# Reading a Binder Interface on an Alpha/Beta Fold Hydrolase

The target is an alpha/beta fold hydrolase from Lactobacillus nasalidis.

Target sequence: KELGLEKPYVFGYDSGGLVTLMLASQQADLLGKAVVAGVFIDGRGIHKYHYLTEGVRRFLRFDRDSRVELTKSYMEPESLEKIKIPVLCVVGENDWVKVEHVRWYSSLIPNGRLALMPRQTHDSYVVDSLKILDLIKDFCKE

Starting binder: GFLVPRFSEEDTEEETFDRDEFTDEVLKDLITRVARRPRPSVLIWWEDEDGRVRVVIPPFELRRAR

Predicted structure:
Amino acid sequence: KELGLEKPYVFGYDSGGLVTLMLASQQADLLGKAVVAGVFIDGRGIHKYHYLTEGVRRFLRFDRDSRVELTKSYMEPESLEKIKIPVLCVVGENDWVKVEHVRWYSSLIPNGRLALMPRQTHDSYVVDSLKILDLIKDFCKE
Amino acid sequence: GFLVPRFSEEDTEEETFDRDEFTDEVLKDLITRVARRPRPSVLIWWEDEDGRVRVVIPPFELRRAR
């Protein structure tokens, strides 16, 4: 009855975008709509050459718990199914995050949508760029 | 294996803009600021009852749940 409060819009990039998805899965009643950019939820979301570089670095360190780190599972896919709000998942065509990974997890979100930024990299449409603004404004206006 | 976010209240930024002041340039600057923070941060905004735009930028730490 005292719920006249307008629900907020949320934006997250990279690790902040992952946090955004976690908040949406746990606190959906408090949020209105979310936009996330450049996010992967586990190691399958990274191109193999980027993953290979990380593997070499870990090998040279010798002192890590190897049971979990190689998979880099950050978020359970089942948690995405709990997200009730609209979510726009944005990724650049030339990002080291795989477009197909973003397509896959966005499809697990009931009201998830994918937006592919042509020719953009990981940060080229986010940092000091106006390129993502129309997507955000149009999505939030819907 | 999964990550859990931990909220950092003391480092949270807040701003308020008149509707006229919340331009594309301001939104671009807020997004850039969030993207450049060393800790994972989230940009949150809404229009209050007076028609002004409220902005909150909380930072988080991600930890393994073990």
């Amino acid at each position: 009855k005292e719920l006249g409060l307008e629900k907020p819009y949320v934006f997250g990039y990279d690790s902040g975008g992952l946090v955004t998805l976690m908040l949406a899965s746990q606190q959906a009643d408090l949020l209105g709509k979310a936009v996330v950019a450049g996010v992967f939820i586990d190691g399958r979301g990274i191109h193999k050459y980027h993953y290979l570089t990380e593997g070499v670095r870990r090998f040279l360190r010798f002192d890590r718990d190897s049971r979990v780190e190689l998979t880099k599972s950050y978020m359970e896919p089942e948690s995405l199914e709990k997200i009730k709000i609209p979510v726009l998942c944005v990724v650049g065509e030339n990002d080291w995050v795989k477009v197909e990974h973003v397509r896959w997890y966005s499809s697990l979100i009931p009201n998830g949508r994918l937006a592919l930024m042509p020719r953009q990299t990981h940060d080229s449409y986010v940092v000091d760029s106006l390129k993502i603004l129309d997507l955000i404004k149009d999505f939030c206006k819907e | 294996g999964f990550l859990v976010p931990r909220f950092s209240e003391e480092d949270t930024e807040e701003e308020t803009f008149d509707r006229d002041e919340f331009t594309d340039e301001v939104l671009k600057d807020l997004i850039t600021r969030v993207a450049r923070r060393p800790r994972p941060s989230v940009l949150i905004w809404w229009e209050d009852e007076d028609g002004r735009v409220r902005v909150v930028i909380p930072p988080f730490e991600l930890r393994r749940a073990r």

The structures and binding outcomes here are all computed; no laboratory affinity measurement supports any of them.

## The first strand, the helix and the edge of strand 3

Q: Can I order tryptophan in place of Pro5, leucine in place of Ala35 and histidine in place of Ser41 without worrying about losing binding?

A: No, predicted binding drops, and the starting design remains the best design so far. Pro5, on the binder's first strand, rests against the target's Val19 and Met22. Trp5 trades Met22 for Leu23 and a hydrogen bond to Gln26. Leu35, on the helix, adds Val126 and Val127 to Tyr13, and His41 gains a backbone pairing with Tyr13. Elsewhere, Leu3 loses its backbone hydrogen bond to Tyr74. Perhaps the bulkier side chains fit poorly, but the three substitutions came together.

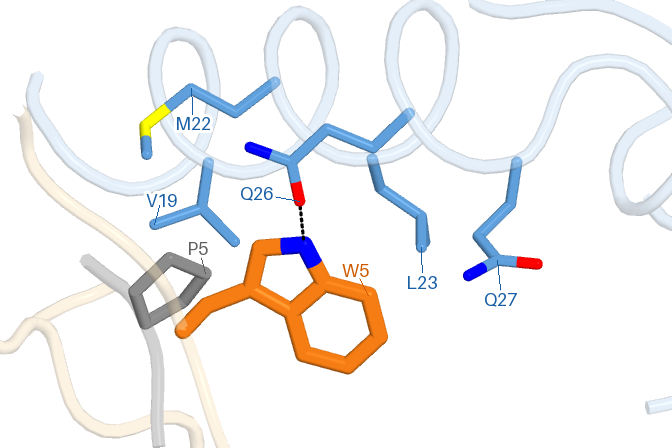
Tryptophan (orange) in place of Pro5 (gray), with the target's Val19, Met22, Leu23, Gln26 and Gln27 in blue. Each close-up shows one of several predicted models, with close polar atoms joined by dashes; the description keeps to bonds found in a majority of the models.

Q: True or false: the variant with alanine in place of Lys28, arginine in place of Trp46 and tyrosine in place of Phe60 is predicted to bind less tightly than the best design so far.

A: True, and by a wide margin; the variant is dropped. On the helix, Lys28 touches the target's Asp128, Ser129 and Leu130, while Ala28 reaches only Leu133. On strand 3, Trp46 lies on Pro8; Arg46 keeps that contact and hydrogen-bonds to the backbone of Glu6 and Lys7 and to Tyr9. On strand 4, Tyr60 gains hydrogen bonds around Ser15 and Gly16 but loses Phe60's contact with Leu23. These contacts don't explain so large a fall.

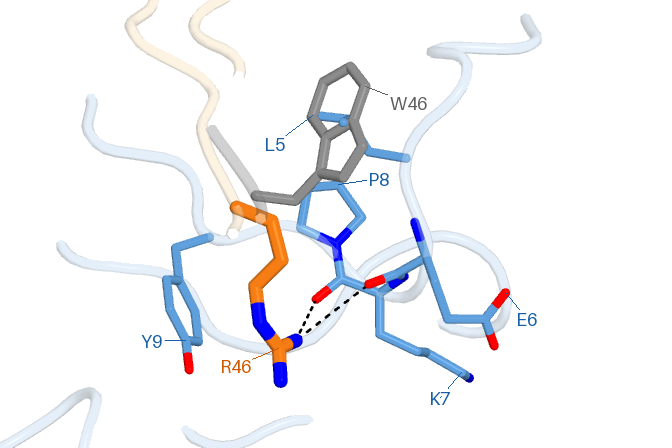
Arginine in place of Trp46, with the target's Leu5, Glu6, Lys7, Pro8 and Tyr9.

Q: Does putting tyrosine in place of Leu3 and alanine in place of Lys28 render the binder less effective, by prediction, at binding the target?

A: No; it is expected to be about equally effective, so the best design so far is kept. Leu3 sits against the target's Tyr74 and pairs with it through the backbone. Tyr3 loses that pairing but still touches Tyr74, and adds contact and a hydrogen bond with Lys72. Ala28 again swaps Lys28's contacts for Leu133. The likely reading is that the lysine's charge near Asp128 matters little here.

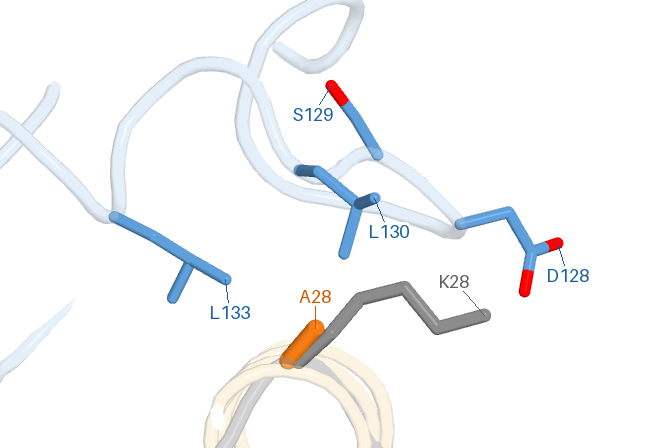
Alanine in place of Lys28, with the target's Asp128, Ser129, Leu130 and Leu133.

## The middle of strand 3

Q: Are histidine in place of Ala35 and isoleucine in place of Leu43 tolerated without loss of predicted affinity?

A: No, some affinity is predicted to be lost, and neither substitution is carried forward. Leu43 pairs backbone to backbone with the target's Phe11 and also covers it with its side chain. Ile43 keeps the pairing but loses the side-chain contact, which may be part of the cost. His35 still touches Tyr13 and adds Val127, so its own contacts show no obvious fault.

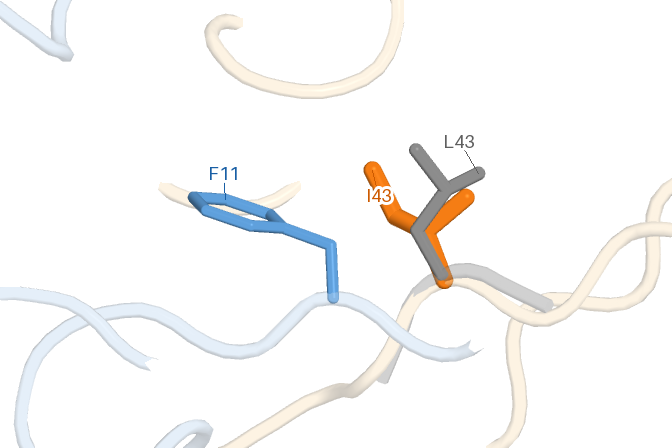
Isoleucine in place of Leu43, with the target's Phe11.

Q: Can I order leucine in place of Glu25 and serine in place of Val42 without worrying about losing binding?

A: No, binding is predicted to weaken, and the best design so far stands. Val42, on strand 3, rests on the target's Val10 and Val19. Ser42 gives up both and hydrogen-bonds instead to Thr20 and the backbone of Gly16. A small polar group probably serves this oily patch poorly. Position 25, on the helix, only grazes Leu130 before and after.

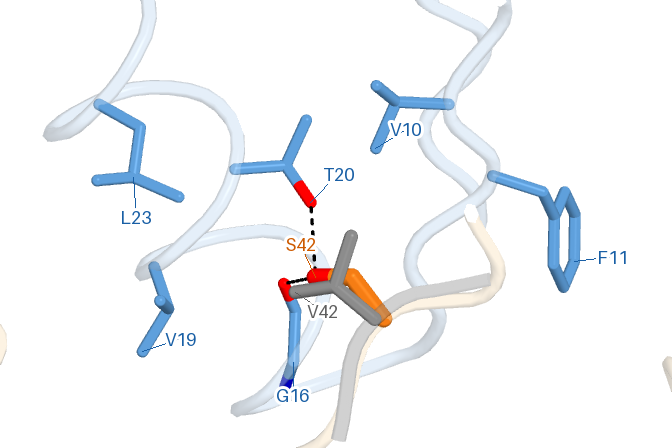
Serine in place of Val42, with the target's Val10, Phe11, Gly16, Val19, Thr20 and Leu23.

Q: True or false: the variant with tyrosine in place of Thr32, glutamate in place of Val42 and phenylalanine in place of Leu62 is predicted to bind less tightly than the best design so far.

A: True; it is modelled as the weaker binder and is set aside. Glu42 keeps contact with the target's Val10 and Val19 and adds a hydrogen bond to Thr20, but it probably places a charge among oily neighbors. On the helix, Tyr32 loses Thr32's hydrogen bond to the backbone of Asp128. Phe62, on strand 4, touches Val19 and Met22 just as Leu62 does. The shares of blame can't be separated.

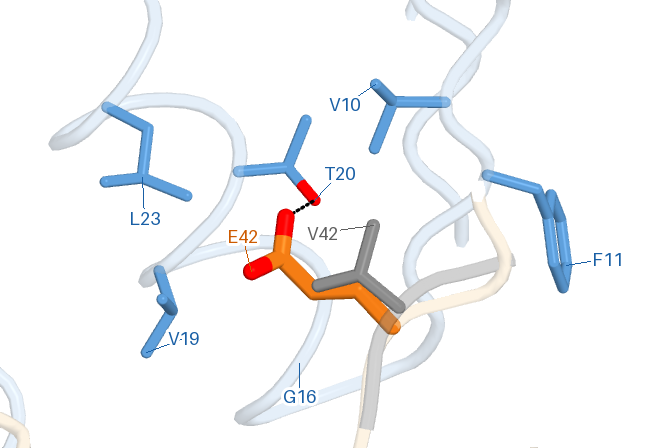
Glutamate in place of Val42, with the target's Val10, Phe11, Gly16, Val19, Thr20 and Leu23.

## The helix face and its neighbors

Q: Does putting aspartate in place of Glu10 and alanine in place of Lys28 render the binder less effective, by prediction, at binding the target?

A: No; the predicted effect is close to nil, and the best design so far is unchanged. Position 10 lies in a loop without lasting contact with the target, and aspartate preserves the negative charge. Ala28 once more gives up Asp128, Ser129 and Leu130 for Leu133, again with no clear predicted penalty.

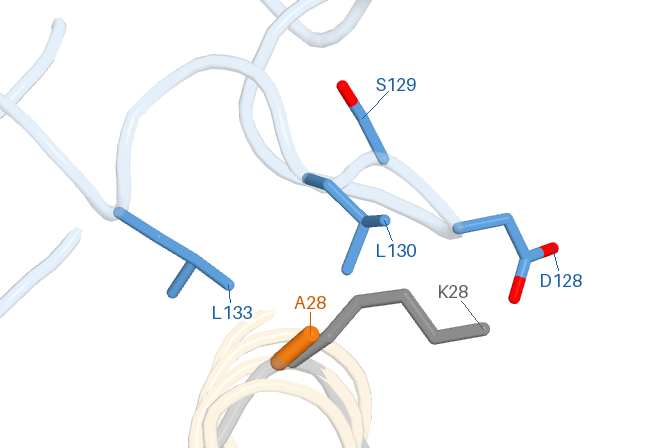
Alanine in place of Lys28, seen with the target's Asp128, Ser129, Leu130 and Leu133.

Q: Are asparagine in place of Thr32 and tyrosine in place of Ile44 tolerated without loss of predicted affinity?

A: Yes, tolerated, with predicted affinity about unchanged; the best design so far stays. Asn32 loses contact with the target's Val127 but keeps the hydrogen bond to the backbone of Asp128, as a small polar side chain can. On strand 3, Tyr44 holds Ile44's contacts with Pro8 and Val10 and reaches the target's Leu31 too.

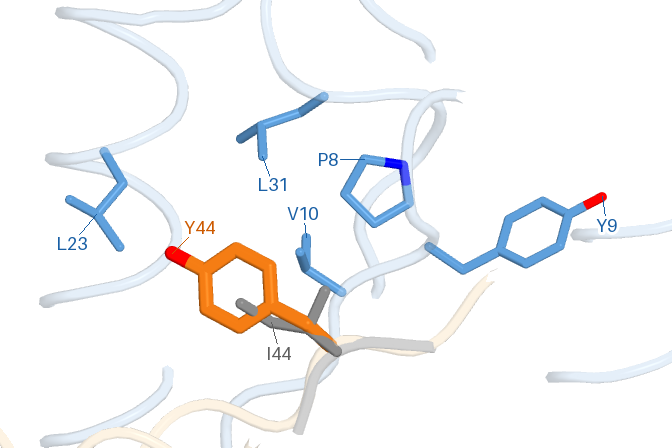
Tyrosine in place of Ile44, with the target's Pro8, Tyr9, Val10, Leu23 and Leu31.

Q: Can I order phenylalanine in place of Asp24, lysine in place of Ile31 and serine in place of Leu43 without worrying about losing binding?

A: No, a large drop is predicted, and none of the three is kept. The binder also settles differently on the target. Phe24 loses Asp24's salt bridge with Lys137 and its contact with Leu133. Lys31 gives up Phe11 and Val126, and Ser43 keeps only the backbone pairing with Phe11. The loss of oily contact and of a charge pair probably contributes, though not in shares we can assign.

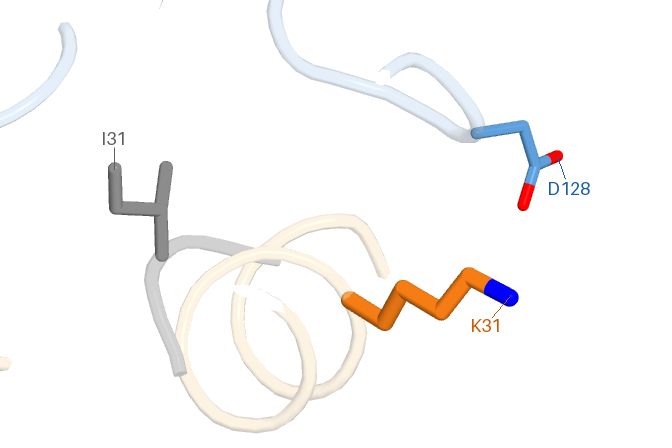
Lysine in place of Ile31, with the old binder laid onto the new pose and the target's Asp128 drawn.

Q: True or false: the variant with valine in place of Ala35, methionine in place of Val42 and asparagine in place of Arg64 is predicted to bind less tightly than the best design so far.

A: False; predicted binding is roughly equal, and the best design so far remains. Met42 keeps the target's Val10 and Val19 and adds Leu23, staying oily like the valine it replaces. Val35 touches Val126 and Val127 as well as Tyr13. Asn64, on strand 4, loses only Arg64's light brush with Lys72, Ser73 and Tyr74.

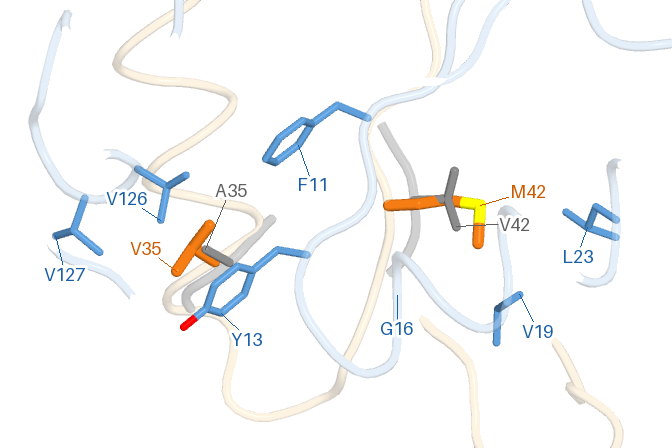
Methionine in place of Val42 and valine in place of Ala35, with the target's Phe11, Tyr13, Gly16, Val19, Leu23, Val126 and Val127.

## Strand 3 beside strand 1

Q: Does putting leucine in place of Val42 and arginine in place of Val56 render the binder less effective, by prediction, at binding the target?

A: No, more effective; this variant becomes the best design so far. Leu42 holds the target's Val10 and Val19 and adds Gly16, probably because it is oily and slightly larger than valine. Position 56, on strand 4, has no lasting contact before or after, so the contacts give arginine no clear role. Phe7 and Phe60 gain contacts nearby, while Leu3 loses its backbone bond to Tyr74.

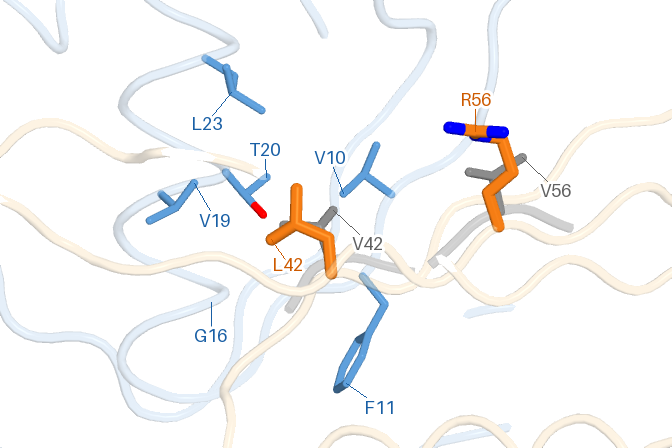
Leucine in place of Val42 and arginine in place of Val56, with the target's Val10, Phe11, Gly16, Val19, Thr20 and Leu23.

Q: Are tyrosine in place of Leu3, glutamate in place of Phe7 and arginine in place of Ile44 tolerated without loss of predicted affinity?

A: Yes, and predicted affinity even improves; all three join the best design so far. Tyr3 keeps the target's Tyr74, adds Met22, and its backbone hydrogen-bonds to Gln26. Its larger aromatic side chain may help. Glu7 drops Phe7's contacts with Val19 and Leu23, and Arg44 only grazes the region around Pro8 and Val10, so neither shows an obvious benefit of its own.

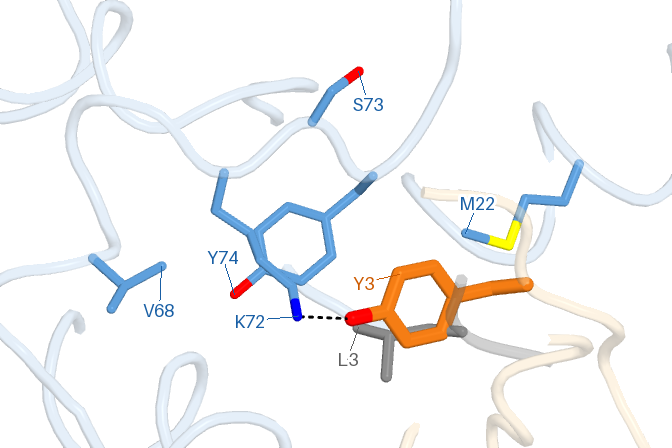
Tyrosine in place of Leu3, with the target's Met22, Val68, Lys72, Ser73 and Tyr74.

## The helix core and the end of strand 3

Q: Can I order glutamate in place of Asp24 and phenylalanine in place of both Ile31 and Leu43 without worrying about losing binding?

A: No, binding is predicted to fall sharply, and the best design so far stays. Yet Glu24 keeps the salt bridge with the target's Lys137, Phe31 touches more oily residues than Ile31, and Phe43 keeps its pairing with Phe11 and rests on it. Tyr3, however, loses Met22 and Gln26. Crowding by the larger rings is possible, but the contacts don't settle it.

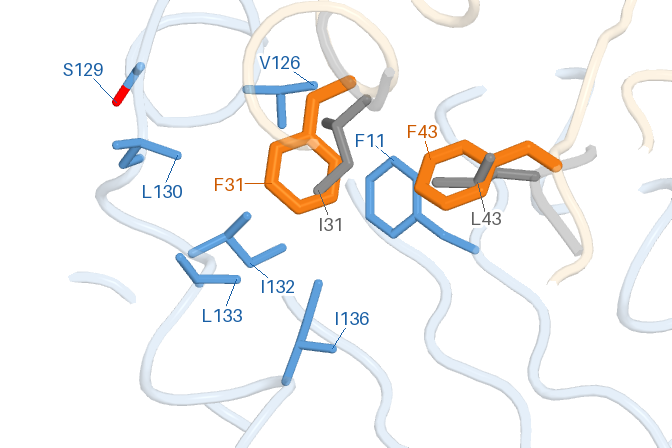
Phenylalanine in place of Ile31 and Leu43, with the target's Phe11, Val126, Ser129, Leu130, Ile132, Leu133 and Ile136.

Q: True or false: the variant with arginine in place of Trp46 and serine in place of Pro58 is predicted to bind less tightly than the best design so far.

A: False; it is predicted to bind more tightly, and both substitutions are carried forward. Trp46 touches only the target's Pro8. Arg46 keeps it, adds Tyr9 and hydrogen-bonds to the backbone of Lys7, a polar reach that probably helps. Position 58 makes no lasting contact either way. Arg46 also appeared in the much weaker variant with Ala28 and Tyr60; since Ala28 looked neutral elsewhere, Tyr60 becomes the main suspect there, though not a proven one.

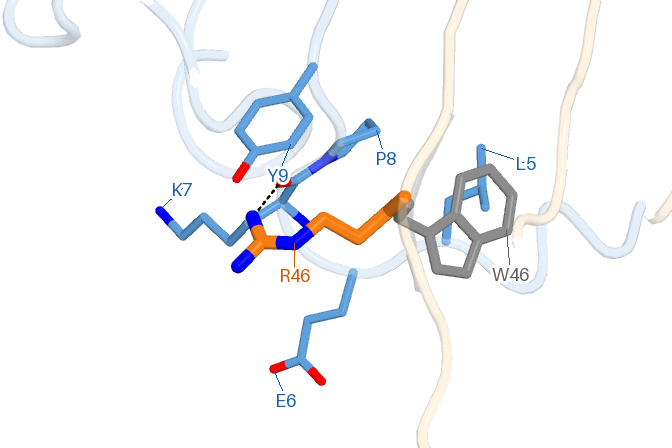
Arginine in place of Trp46, shown with the target's Leu5, Glu6, Lys7, Pro8 and Tyr9.

Q: Does putting valine in place of Glu7, arginine in place of Glu9 and proline in place of Arg46 render the binder less effective, by prediction, at binding the target?

A: Yes, far less effective, and the best design so far is retained. Pro46 just grazes the target's Tyr9; its short, nonpolar side chain can't replace arginine's hydrogen bond to Lys7, which probably accounts for some of the loss. Position 7 touches nothing before or after, and Arg9 loses Glu9's faint contact with Lys1.

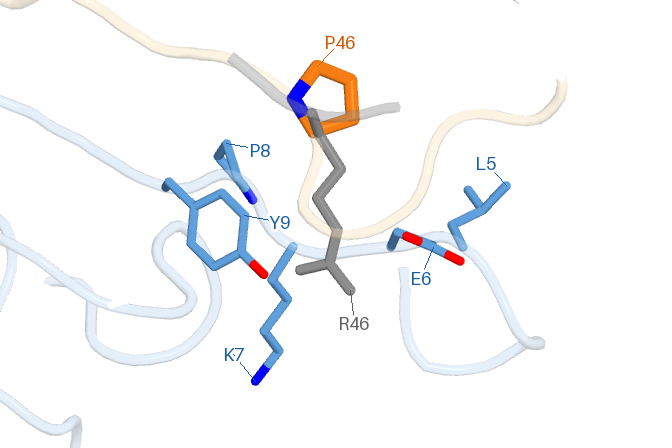
Proline in place of Arg46, with the target's Leu5, Glu6, Lys7, Pro8 and Tyr9.

Q: Are alanine in place of Pro5, valine in place of Leu42 and methionine in place of Arg44 tolerated without loss of predicted affinity?

A: No, much of the affinity is predicted to be lost, and the best design so far is untouched. Ala5 keeps the target's Val19 but loses Met22 and Leu23; Val42 loses Gly16. Both are smaller than what they replace, which probably leaves less oily contact. Met44 still touches Pro8 and Val10 and adds Leu3. Tyr3 also loses Met22 and Gln26.

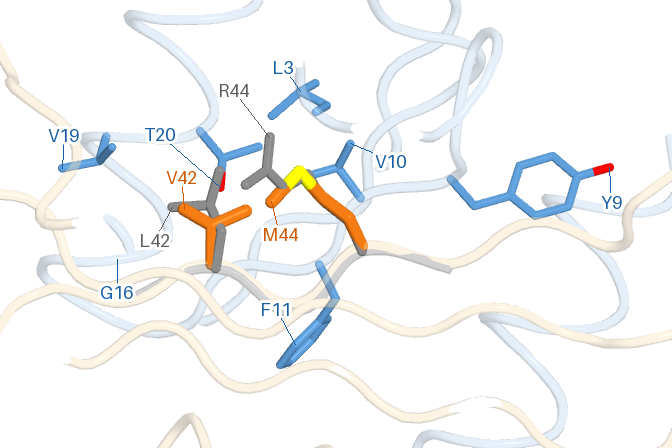
Valine in place of Leu42 and methionine in place of Arg44, with the target's Leu3, Tyr9, Val10, Phe11, Gly16, Val19 and Thr20.

## The whole complex

The overall best is the design with Tyr3, Glu7, Leu42, Arg44, Arg46, Arg56 and Ser58, predicted to bind far better than the start.

Final binder: GFYVPRESEEDTEEETFDRDEFTDEVLKDLITRVARRPRPSLLRWREDEDGRVRVRISPFELRRAR

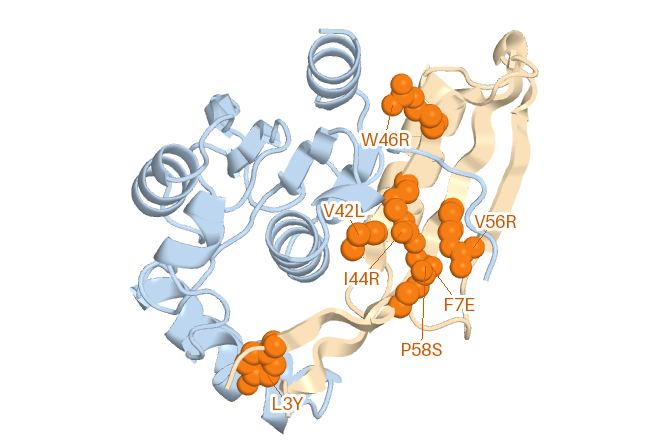
The whole final complex, target pale blue and binder pale orange, with the side chains that differ from the start as orange spheres.

## What this target wants from a binder

The predictions favor an oily side chain at position 42, against the target's Val10 and Val19. Leucine looks best, methionine matches valine, and serine and glutamate appear only in weaker variants. Keep Leu43 over Phe11 and Ile31 against Phe11 and Val126: every replacement tried at either position belongs to a losing variant, always with companions.

At position 5, proline is the safe choice, since both tryptophan and alanine came with losses. Tyrosine suits position 3, neutral in one variant and part of a gain in another. At position 46, arginine is favored for its reach to Lys7 and Tyr9; avoid proline. Keep Asp24, which pairs with Lys137, and Phe60, though each was tested only alongside other changes.

Some positions are forgiving. Lys28 can become alanine at little predicted cost, Thr32 accepts asparagine, and Ala35 accepts valine, whereas leucine and histidine there came with losses. Position 44 accepts tyrosine or arginine. Above all, more contacts don't guarantee a better prediction: the variant with Phe31 and Phe43 gained several and still fell far behind.